Biochemist: The target is a glutaredoxin-like domain (DUF836) from Corynebacterium: MSTYPVDPAQPANHADRPVTVTLLVRSTCGSCARVREQITPLCVDLHADLDVVDVDGETSLAVEFGDRVPVVLVDDEEVACWEIDDDELVDAVTAARAR

The starting antibody Fv, with heavy (HC) and light (LC) chains each numbered sequentially, is: VH: QVQLVQSGAEVKKPGSSVKVSCKASGGTFTDYIDHWVRQAPGQGLEWIGRIRPRFGSTNYNQKFKGRATITADKSTSTAYMELSSLRSEDTAVYYCARSVKTGGGVLDYWGQGTLVTVSS VL: QIQLTQSPSSLSASVGDRVTITCSASSSINYLYWYQQKPGKAPKAWIYYNNNLQSGVPSRFSGSGSGTDYTLTISSLQPEDFATYYCQQYHNKILTFGGGTKVEIK

Predicted complex (target, then binder):
Amino acid sequence: MSTYPVDPAQPANHADRPVTVTLLVRSTCGSCARVREQITPLCVDLHADLDVVDVDGETSLAVEFGDRVPVVLVDDEEVACWEIDDDELVDAVTAARAR
Amino acid sequence: QVQLVQSGAEVKKPGSSVKVSCKASGGTFTDYIDHWVRQAPGQGLEWIGRIRPRFGSTNYNQKFKGRATITADKSTSTAYMELSSLRSEDTAVYYCARSVKTGGGVLDYWGQGTLVTVSS
Amino acid sequence: QIQLTQSPSSLSASVGDRVTITCSASSSINYLYWYQQKPGKAPKAWIYYNNNLQSGVPSRFSGSGSGTDYTLTISSLQPEDFATYYCQQYHNKILTFGGGTKVEIK
């Protein structure tokens, strides 16, 4: 029996569903601001919701990600760390929508 | 099936705070985004804010920023909404609601509602 | 942020009538949702992504629109359709509701 919310409310066949892009950052991270500035307008063009999260807000996030910020996730799956090409983000968002 | 069970009704005085809980069962808690919506008597729905339990990140309706605090406890599968500096116009039924994290913001699941009455 | 204006705020109709409810956004949106709420109950998700019916929603309901102007239509009103209907949008992690349209029996 599935415990996931794959019920009828999930728009499985809708090609343009919003996708969440998560950027994990740290206040001590010099390149995090650069990556944020790079991907913010791209997320707008892709109709993706950008969520910027400081890993020091929760100990488990700091342990898992803190040494690798900035980290880019698409629907909670890691796509890249430290840097990302625009095409990599586009491909990841497009793939997430296809699922 | 996902079920959301909220804490019971509260009567509060102006200037105080209220904290409403929402315990989820069914499904994996971090696969959802928890939202809070209120409805004053005879009025429409008003979104307060949301939290992503996986990351703890929150977003609020600007009207409530500074007064509303949304939290989640992954270990108990429970979300909370605290509203401070209560006024009579905060009298409402407060709902928790859930969207699937990949579902585009539709609120698929709703709790039963918690009546909060603010009176002197 | 984005405001949703529903029209009308209320209407009276008879069983069998065609009912049209509009929702206008203050700026262009991609994703509009509709909810049905009966007195004393939590809202129910009804239409998602502009025009897709939730499971169990009768085919007499339809959604249409794009950009800033959206419509919910009931082709032949039934007794169980008397309720309040809300539109909702979700953009850049911020969610807003329309003011609601109460559909009452005439």
């Amino acid at each position: 029996m599935s415990t996931y919310p794959v019920d009828p409310a999930q728009p499985a066949n809708h090609a343009d569903r919003p996708v969440t892009v998560t950027l994990l950052v740290r206040s001590t991270c010099g390149s995090c601001a650069r990556v944020r500035e790079q991907i913010t307008p791209l997320c707008v063009d892709l109709h993706a919701d950008l969520d910027v999260v400081d890993v020091d807000g929760e100990t488990s996030l700091a342990v898992e990600f803190g040494d690798r910020v900035p980290v880019v996730l698409v629907d909670d799956e890691e796509v890249a760390c430290w840097e990302i090409d625009d095409d990599e983000l586009v491909d990841a968002v497009t793939a997430a929508r296809a699922r | 099936q996902v079920q959301l069970v909220q804490s019971g009704a509260e009567v509060k005085k102006p200037g105080s705070s209220v904290k409403v809980s929402c315990k989820a069962s069914g499904g994996t808690f971090t696969d959802y985004i928890d939202h809070w919506v209120r409805q004053a008597p005879g009025q429409g729905l008003e979104w307060i804010g949301r939290i992503r339990p996986r990351f703890g990140s929150t977003n609020y309706n600007q009207k409530f920023k500074g007064r509303a605090t949304i939290t989640a406890d992954k270990s108990t599968s429970t979300a909370y909404m605290e509203l401070s500096s209560l006024r009579s116009e905060d009298t409402a039924v407060y709902y928790c609601a859930r969207s699937v994290k990949t579902g585009g913001g539709v609120l698929d699941y709703w709790g039963q509602g918690t009546l909060v009455t603010v009176s002197s | 942020q984005i405001q949703l204006t529903q029209s009308p705020s209320s209407l009276s109709a008879s069983v069998g009538d065609r009912v049209t409810i509009t929702c206008s956004a203050s700026s262009s949106i991609n994703y509009l949702y509709w909810y049905q709420q009966k007195p004393g109950k939590a809202p129910k998700a009804w239409i998602y992504y502009n025009n897709n019916l939730q499971s169990g929603v009768p085919s007499r309901f339809s959604g249409s629109g794009s950009g800033t102007d959206y419509t919910l239509t009931i082709s032949s009103l039934q007794p169980e359709d008397f309720a309040t209907y809300y539109c909702q949008q979700y953009h850049n992690k911020i969610l807003t509701f329309g003011g609601g349209t109460k559909v009452e029996i005439k």

Structural biologist: All structures and binding effects here are predicted, not measured, and may be mistaken.

Biochemist: Would HC Tyr32Phe/Arg52Lys be preferred over the starting parent for engaging the target?

Structural biologist: No, the parent is predicted to bind better. HC Tyr32 rests against target Pro5, while HC Arg52 hydrogen-bonds to target Thr22 and forms salt bridges with Asp51 and Asp76. Lysine may not span all three, but the mutant has no reliable pose to confirm that.

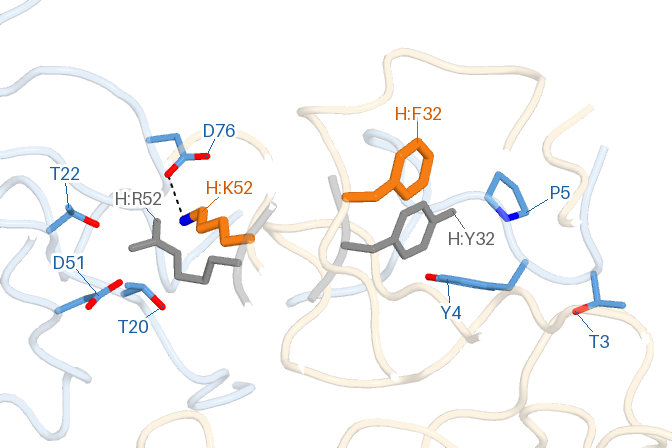
HC Tyr32Phe/Arg52Lys near target Pro5, Thr22, Asp51 and Asp76, with old side chains gray, new ones orange and target residues blue. Here and below, any dashes link polar atoms that lie close in one sampled model; the text counts only contacts that most of the models share.

Biochemist: Would LC Tyr31Lys/Tyr49Asn bind any differently from the parent?

Structural biologist: Yes, more weakly, by prediction. Both tyrosines lie against target loop residues Arg17 and Pro18, and LC Tyr31 hydrogen-bonds to the target's Asp16 backbone. The new contacts are uncertain, though lysine near that arginine could be repelled.

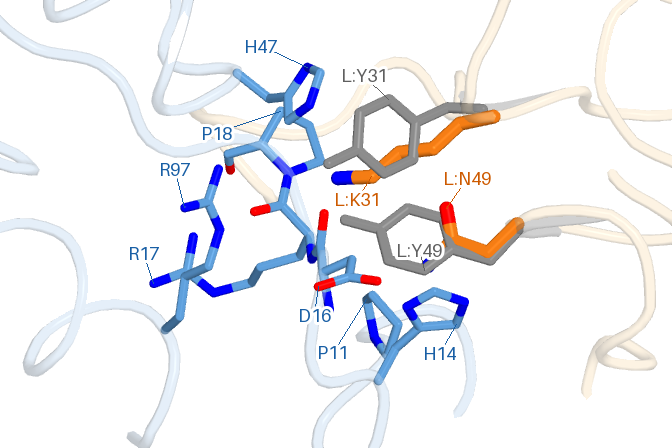
LC Tyr31Lys/Tyr49Asn overlaid on the parent's pose, near target Asp16, Arg17 and Pro18.

Biochemist: With HC Asp31Asn/Phe55Met and LC Tyr90Arg/Asn92Ser, is binding tightened or loosened?

Structural biologist: Loosened, by the look of the prediction. HC Phe55 covers a hydrophobic target patch of Leu24, Val53, Leu61 and Leu73, which flexible methionine might fill less well. However, HC Asp31 also meets target Pro5, both LC residues graze target Asp49, and the mutant's placement is unclear.

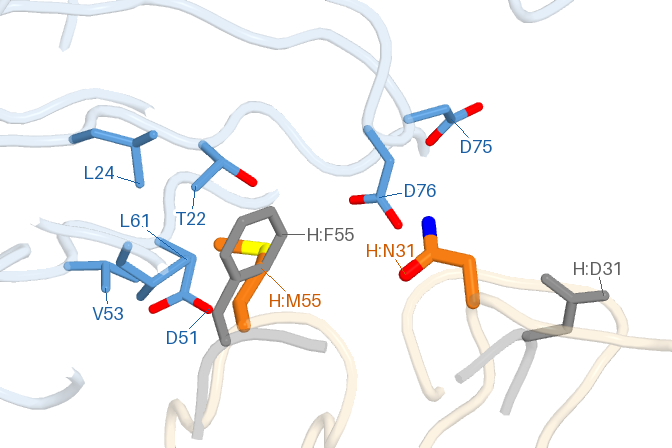
HC Asp31Asn/Phe55Met on the parent's pose, with target Leu24, Val53 and Leu61.

Biochemist: Does HC Tyr32Arg/Gly103Asn improve complementarity at the interface?

Structural biologist: No, computed binding worsens. HC Tyr32's ring against target Pro5 is gone, and HC Gly103, which only brushes target Gln10, may provide flexibility that CDR-H3 needs. Without a dependable pose, either explanation is tentative.

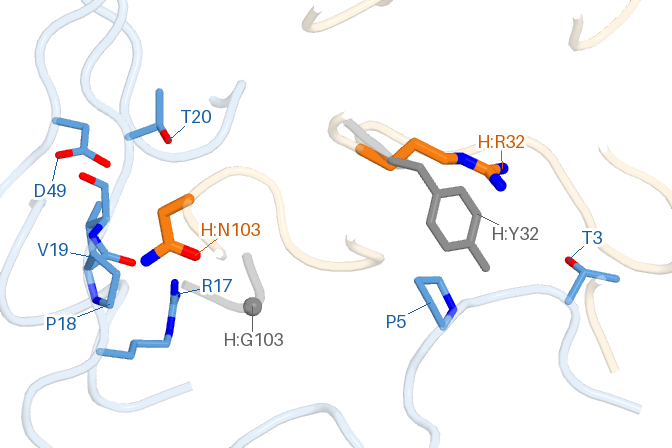
HC Tyr32Arg/Gly103Asn on the parent's pose, with target Pro5, Arg17 and Pro18.

Biochemist: Is HC Phe55Lys/Lys101Gln a gain, a loss or neutral for binding?

Structural biologist: A predicted loss. It puts a charge where HC Phe55 meets the hydrophobic patch and removes the one pairing HC Lys101 with target Asp76. Either could be costly, though the mutant's contacts are unresolved.

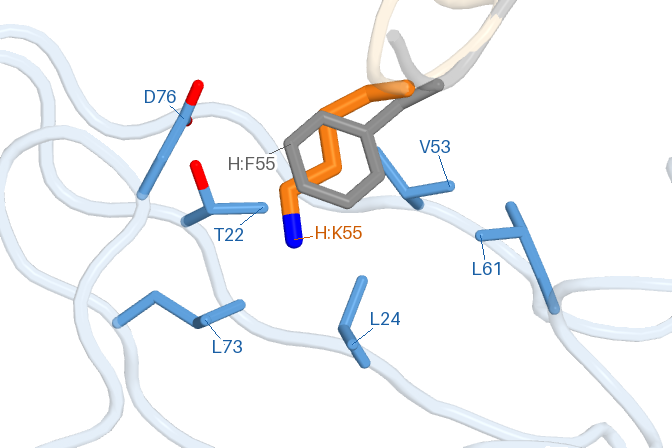
HC Phe55Lys on the parent's pose, among target Leu24, Val53, Leu61 and Leu73.

Biochemist: Can I order HC Arg50Lys/Arg52Gln/Thr102Asn with LC Tyr48Ile without worrying about losing binding?

Structural biologist: No, binding is expected to drop. In the parent, HC Arg50 grazes target Asp51, HC Thr102 hydrogen-bonds to target Gln10 and Arg17, and LC Tyr48 touches target Pro11. No clear pose emerges, but neutral glutamine cannot keep HC Arg52's salt bridges, making it one suspect.

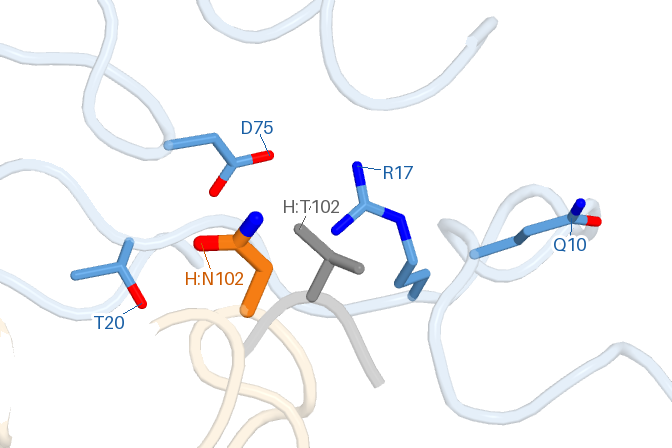
HC Thr102Asn beside target Gln10, Arg17 and Asp75.

Biochemist: Would HC Tyr32Phe/Tyr109His be preferred over the parent?

Structural biologist: No, the parent binds better in the models. HC Tyr109 hydrogen-bonds to target Asp7, which the shorter histidine may not reach, while HC position 32 keeps its ring but loses its hydroxyl. The mutant's geometry is too doubtful to say more.

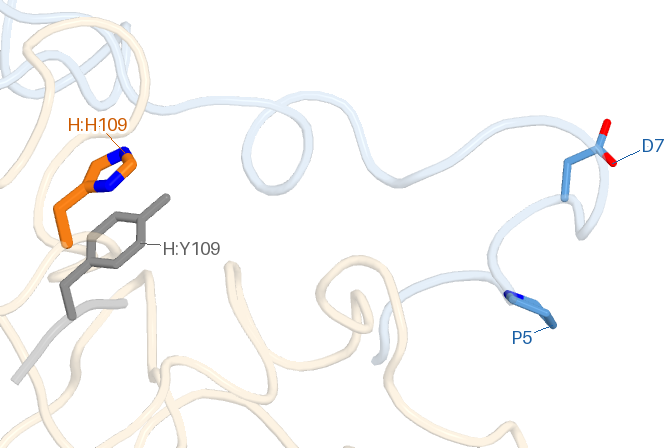
HC Tyr109His beside target Pro5 and Asp7.

Biochemist: Would HC Gly27Tyr/Phe55Met/Asp108Met with LC Asn30Gln bind any differently?

Structural biologist: Yes, it is predicted to bind more weakly, with no settled pose. HC Gly27 has no stable contact, and LC Asn30 skims target His47. Replacing HC Asp108 should ease repulsion from target Asp7, but losing HC Phe55's ring may outweigh that.

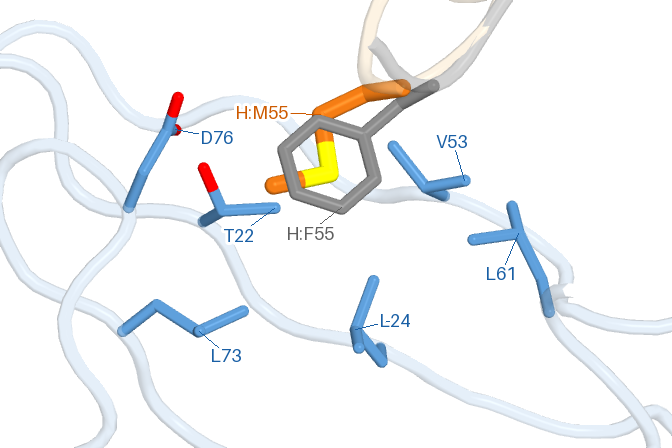
HC Phe55Met on the parent's pose, among target Leu24, Val53, Leu61 and Leu73.

Biochemist: Does HC Tyr32Gln/Phe55Tyr/Thr102Ser/Tyr109Arg tighten or loosen binding?

Structural biologist: It loosens it, going by the prediction. Four contacting residues change together, and their replacements cannot be placed reliably. A hydroxyl at HC position 55 may suit the hydrophobic patch poorly, but contacts with target Pro5, Asp7 and Asp75 are also at risk.

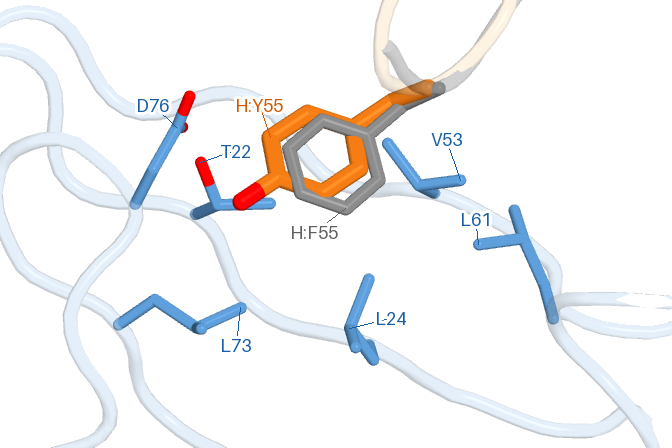
HC Phe55Tyr on the parent's pose, near target Leu24, Val53, Leu61 and Leu73.

Biochemist: Does HC Val100Glu with LC Ile94Leu improve complementarity?

Structural biologist: Yes, predicted binding improves, and this mutant becomes the parent. HC Val100 only brushes target Pro5 and Gln10, and glutamate makes no lasting contact, nor does either residue at LC position 94. The pose shifts, but the contacts don't explain the gain.

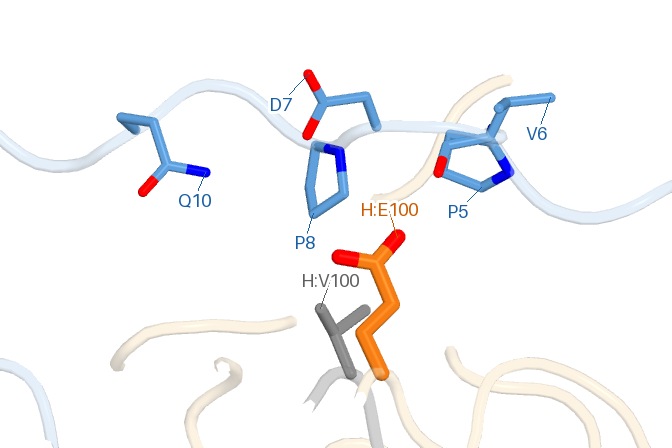
HC Val100Glu with target Pro5, Asp7 and Gln10.

Biochemist: How would you label HC Ser57His/Thr102Arg: gain, loss or neutral?

Structural biologist: A large predicted loss. HC Ser57 hydrogen-bonds to target Asp51, while HC Thr102 sits against target Asp75 and makes a backbone hydrogen bond with Arg17. The larger polar replacements may fit badly, although where they end up is unclear.

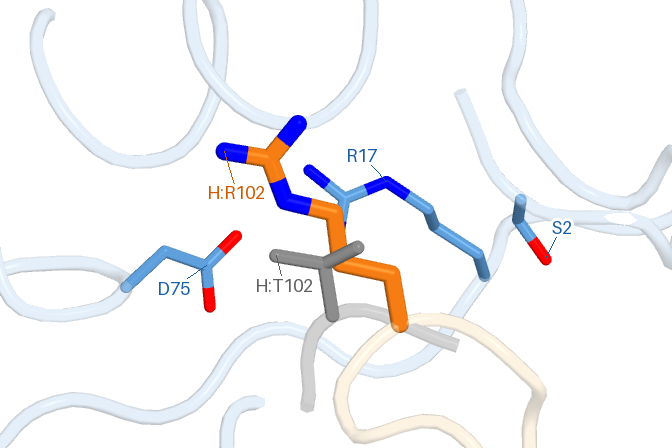
HC Thr102Arg near target Ser2, Arg17 and Asp75.

Biochemist: Can I order HC Val106Pro with LC Tyr48Phe without risking binding?

Structural biologist: Yes, binding is expected to improve, so this is the new parent. Neither position steadily touches the target, before or after. The pose moves, bringing LC Tyr49 against target Pro18 and LC Tyr90 against target Asp49, which suggests an indirect benefit.

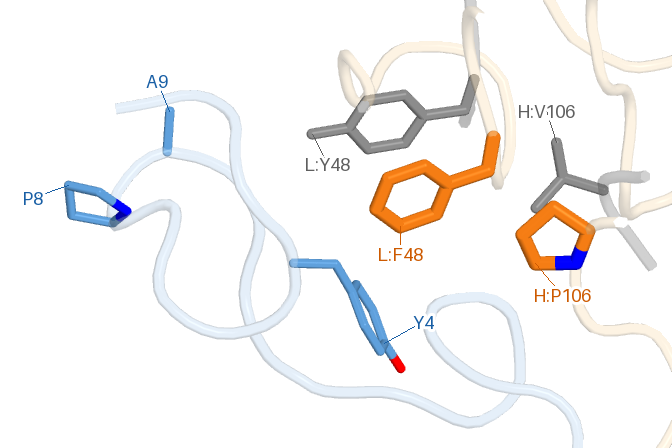
HC Val106Pro and LC Tyr48Phe with target Tyr4, Pro8 and Ala9.

Biochemist: Would LC Asn30His/Tyr49Asn be preferred over that parent?

Structural biologist: No, neither is predicted to bind better, so the parent stays. LC position 49 trades packing against target Tyr4, Arg17 and Pro18 for a hydrogen bond to the Asp16 backbone, perhaps an even exchange. LC position 30 merely grazes target His47 instead of Ala15.

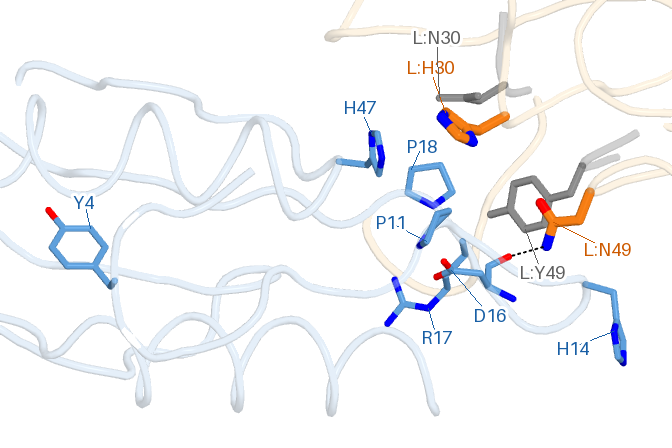
LC Asn30His/Tyr49Asn near target Asp16, Arg17, Pro18 and His47.

Biochemist: Would HC Gly56Ala/Ser57Ile with LC Phe48Tyr/Tyr49Ile bind any differently?

Structural biologist: Yes, more strongly as modelled, and it becomes the parent. HC Ile57 swaps serine's hydrogen bond for packing against target Asp51 and Val53, plausibly extending the hydrophobic contact. LC Ile49 lies against target Asp16 and Arg17, while HC Ala56 and LC Tyr48 make little or no contact. Elsewhere, HC Arg54 gains a salt bridge to target Asp76, as HC Phe55 and Thr102 lose packing against target Asp76 and Asp75, respectively. No single substitution can take the credit.

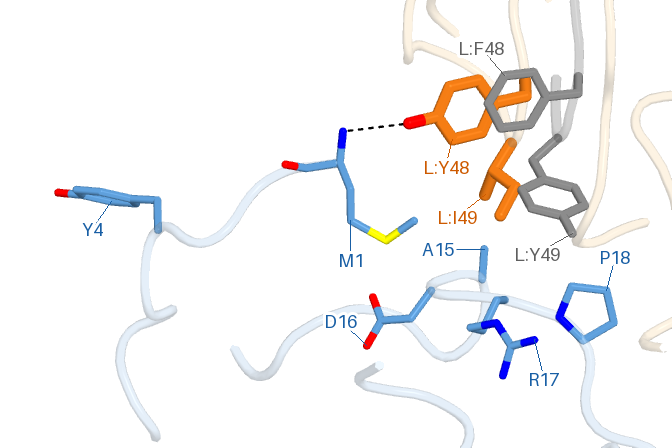
LC Phe48Tyr/Tyr49Ile with target Met1, Asp16 and Arg17.

Biochemist: With HC Arg52Phe and LC Asn50Pro, is binding tightened or loosened?

Structural biologist: Greatly loosened, judging by the prediction. Phenylalanine cannot reproduce HC Arg52's polar bonds to target Thr22, Asp51 and Asp76. LC Asn50 hardly reaches target Ala15, but proline might distort CDR-L2. The mutant's pose is uncertain, and both could contribute.

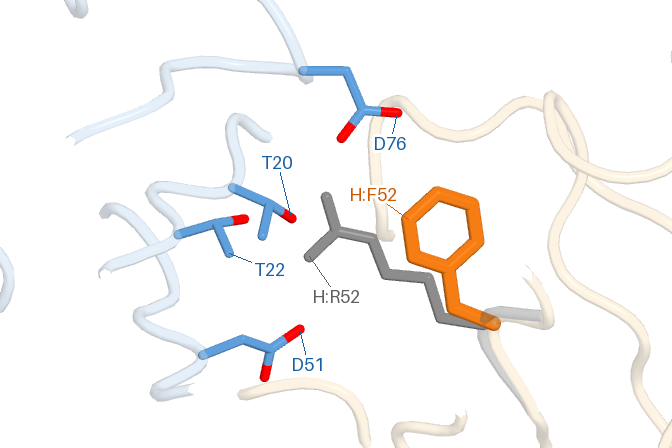
HC Arg52Phe on the parent's pose, near target Thr22, Asp51 and Asp76.

Biochemist: Which design comes out best?

Structural biologist: The one carrying HC Gly56Ala/Ser57Ile/Val100Glu/Val106Pro and LC Tyr49Ile/Ile94Leu, with LC position 48 back to tyrosine. It has a confidently modelled interface and is predicted to bind far better than the start: VH: QVQLVQSGAEVKKPGSSVKVSCKASGGTFTDYIDHWVRQAPGQGLEWIGRIRPRFAITNYNQKFKGRATITADKSTSTAYMELSSLRSEDTAVYYCARSEKTGGGPLDYWGQGTLVTVSS VL: QIQLTQSPSSLSASVGDRVTITCSASSSINYLYWYQQKPGKAPKAWIYINNNLQSGVPSRFSGSGSGTDYTLTISSLQPEDFATYYCQQYHNKLLTFGGGTKVEIK

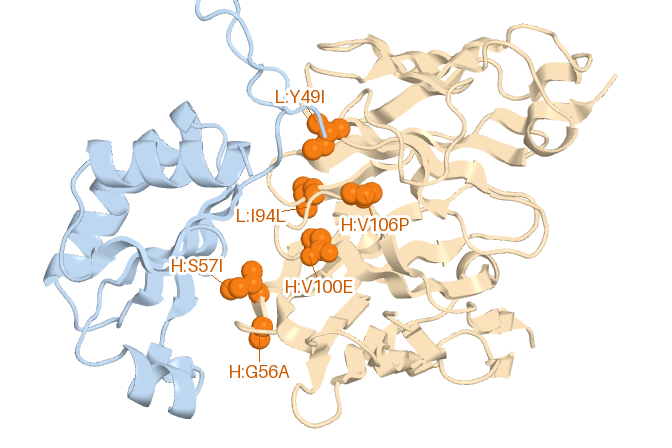
The final complex, with the target pale blue, the binder pale orange and side chains differing from the start as orange spheres.

Biochemist: So what does this target want from a binder?

Structural biologist: The predictions favor positive side chains facing its acidic residues: HC Arg52 at target Asp51 and Asp76, HC Arg54 and Lys101 at Asp76, HC Lys74 at Glu58, and LC Lys93 at Asp51. They favor hydrophobic HC Phe55 and Ile57 on the patch around target Val53. LC Tyr31, LC Ile49 and the small HC Thr102 cover the target loop around Arg17, while LC Tyr90 hydrogen-bonds to target Asp49. LC position 49 seems comparatively tolerant, and substitutions without direct contacts may help by adjusting the pose.

They argue against replacing HC Arg52, Phe55, Thr102 or Tyr32. Every mutant doing so fares worse, though always alongside other substitutions, so the individual costs remain inferences.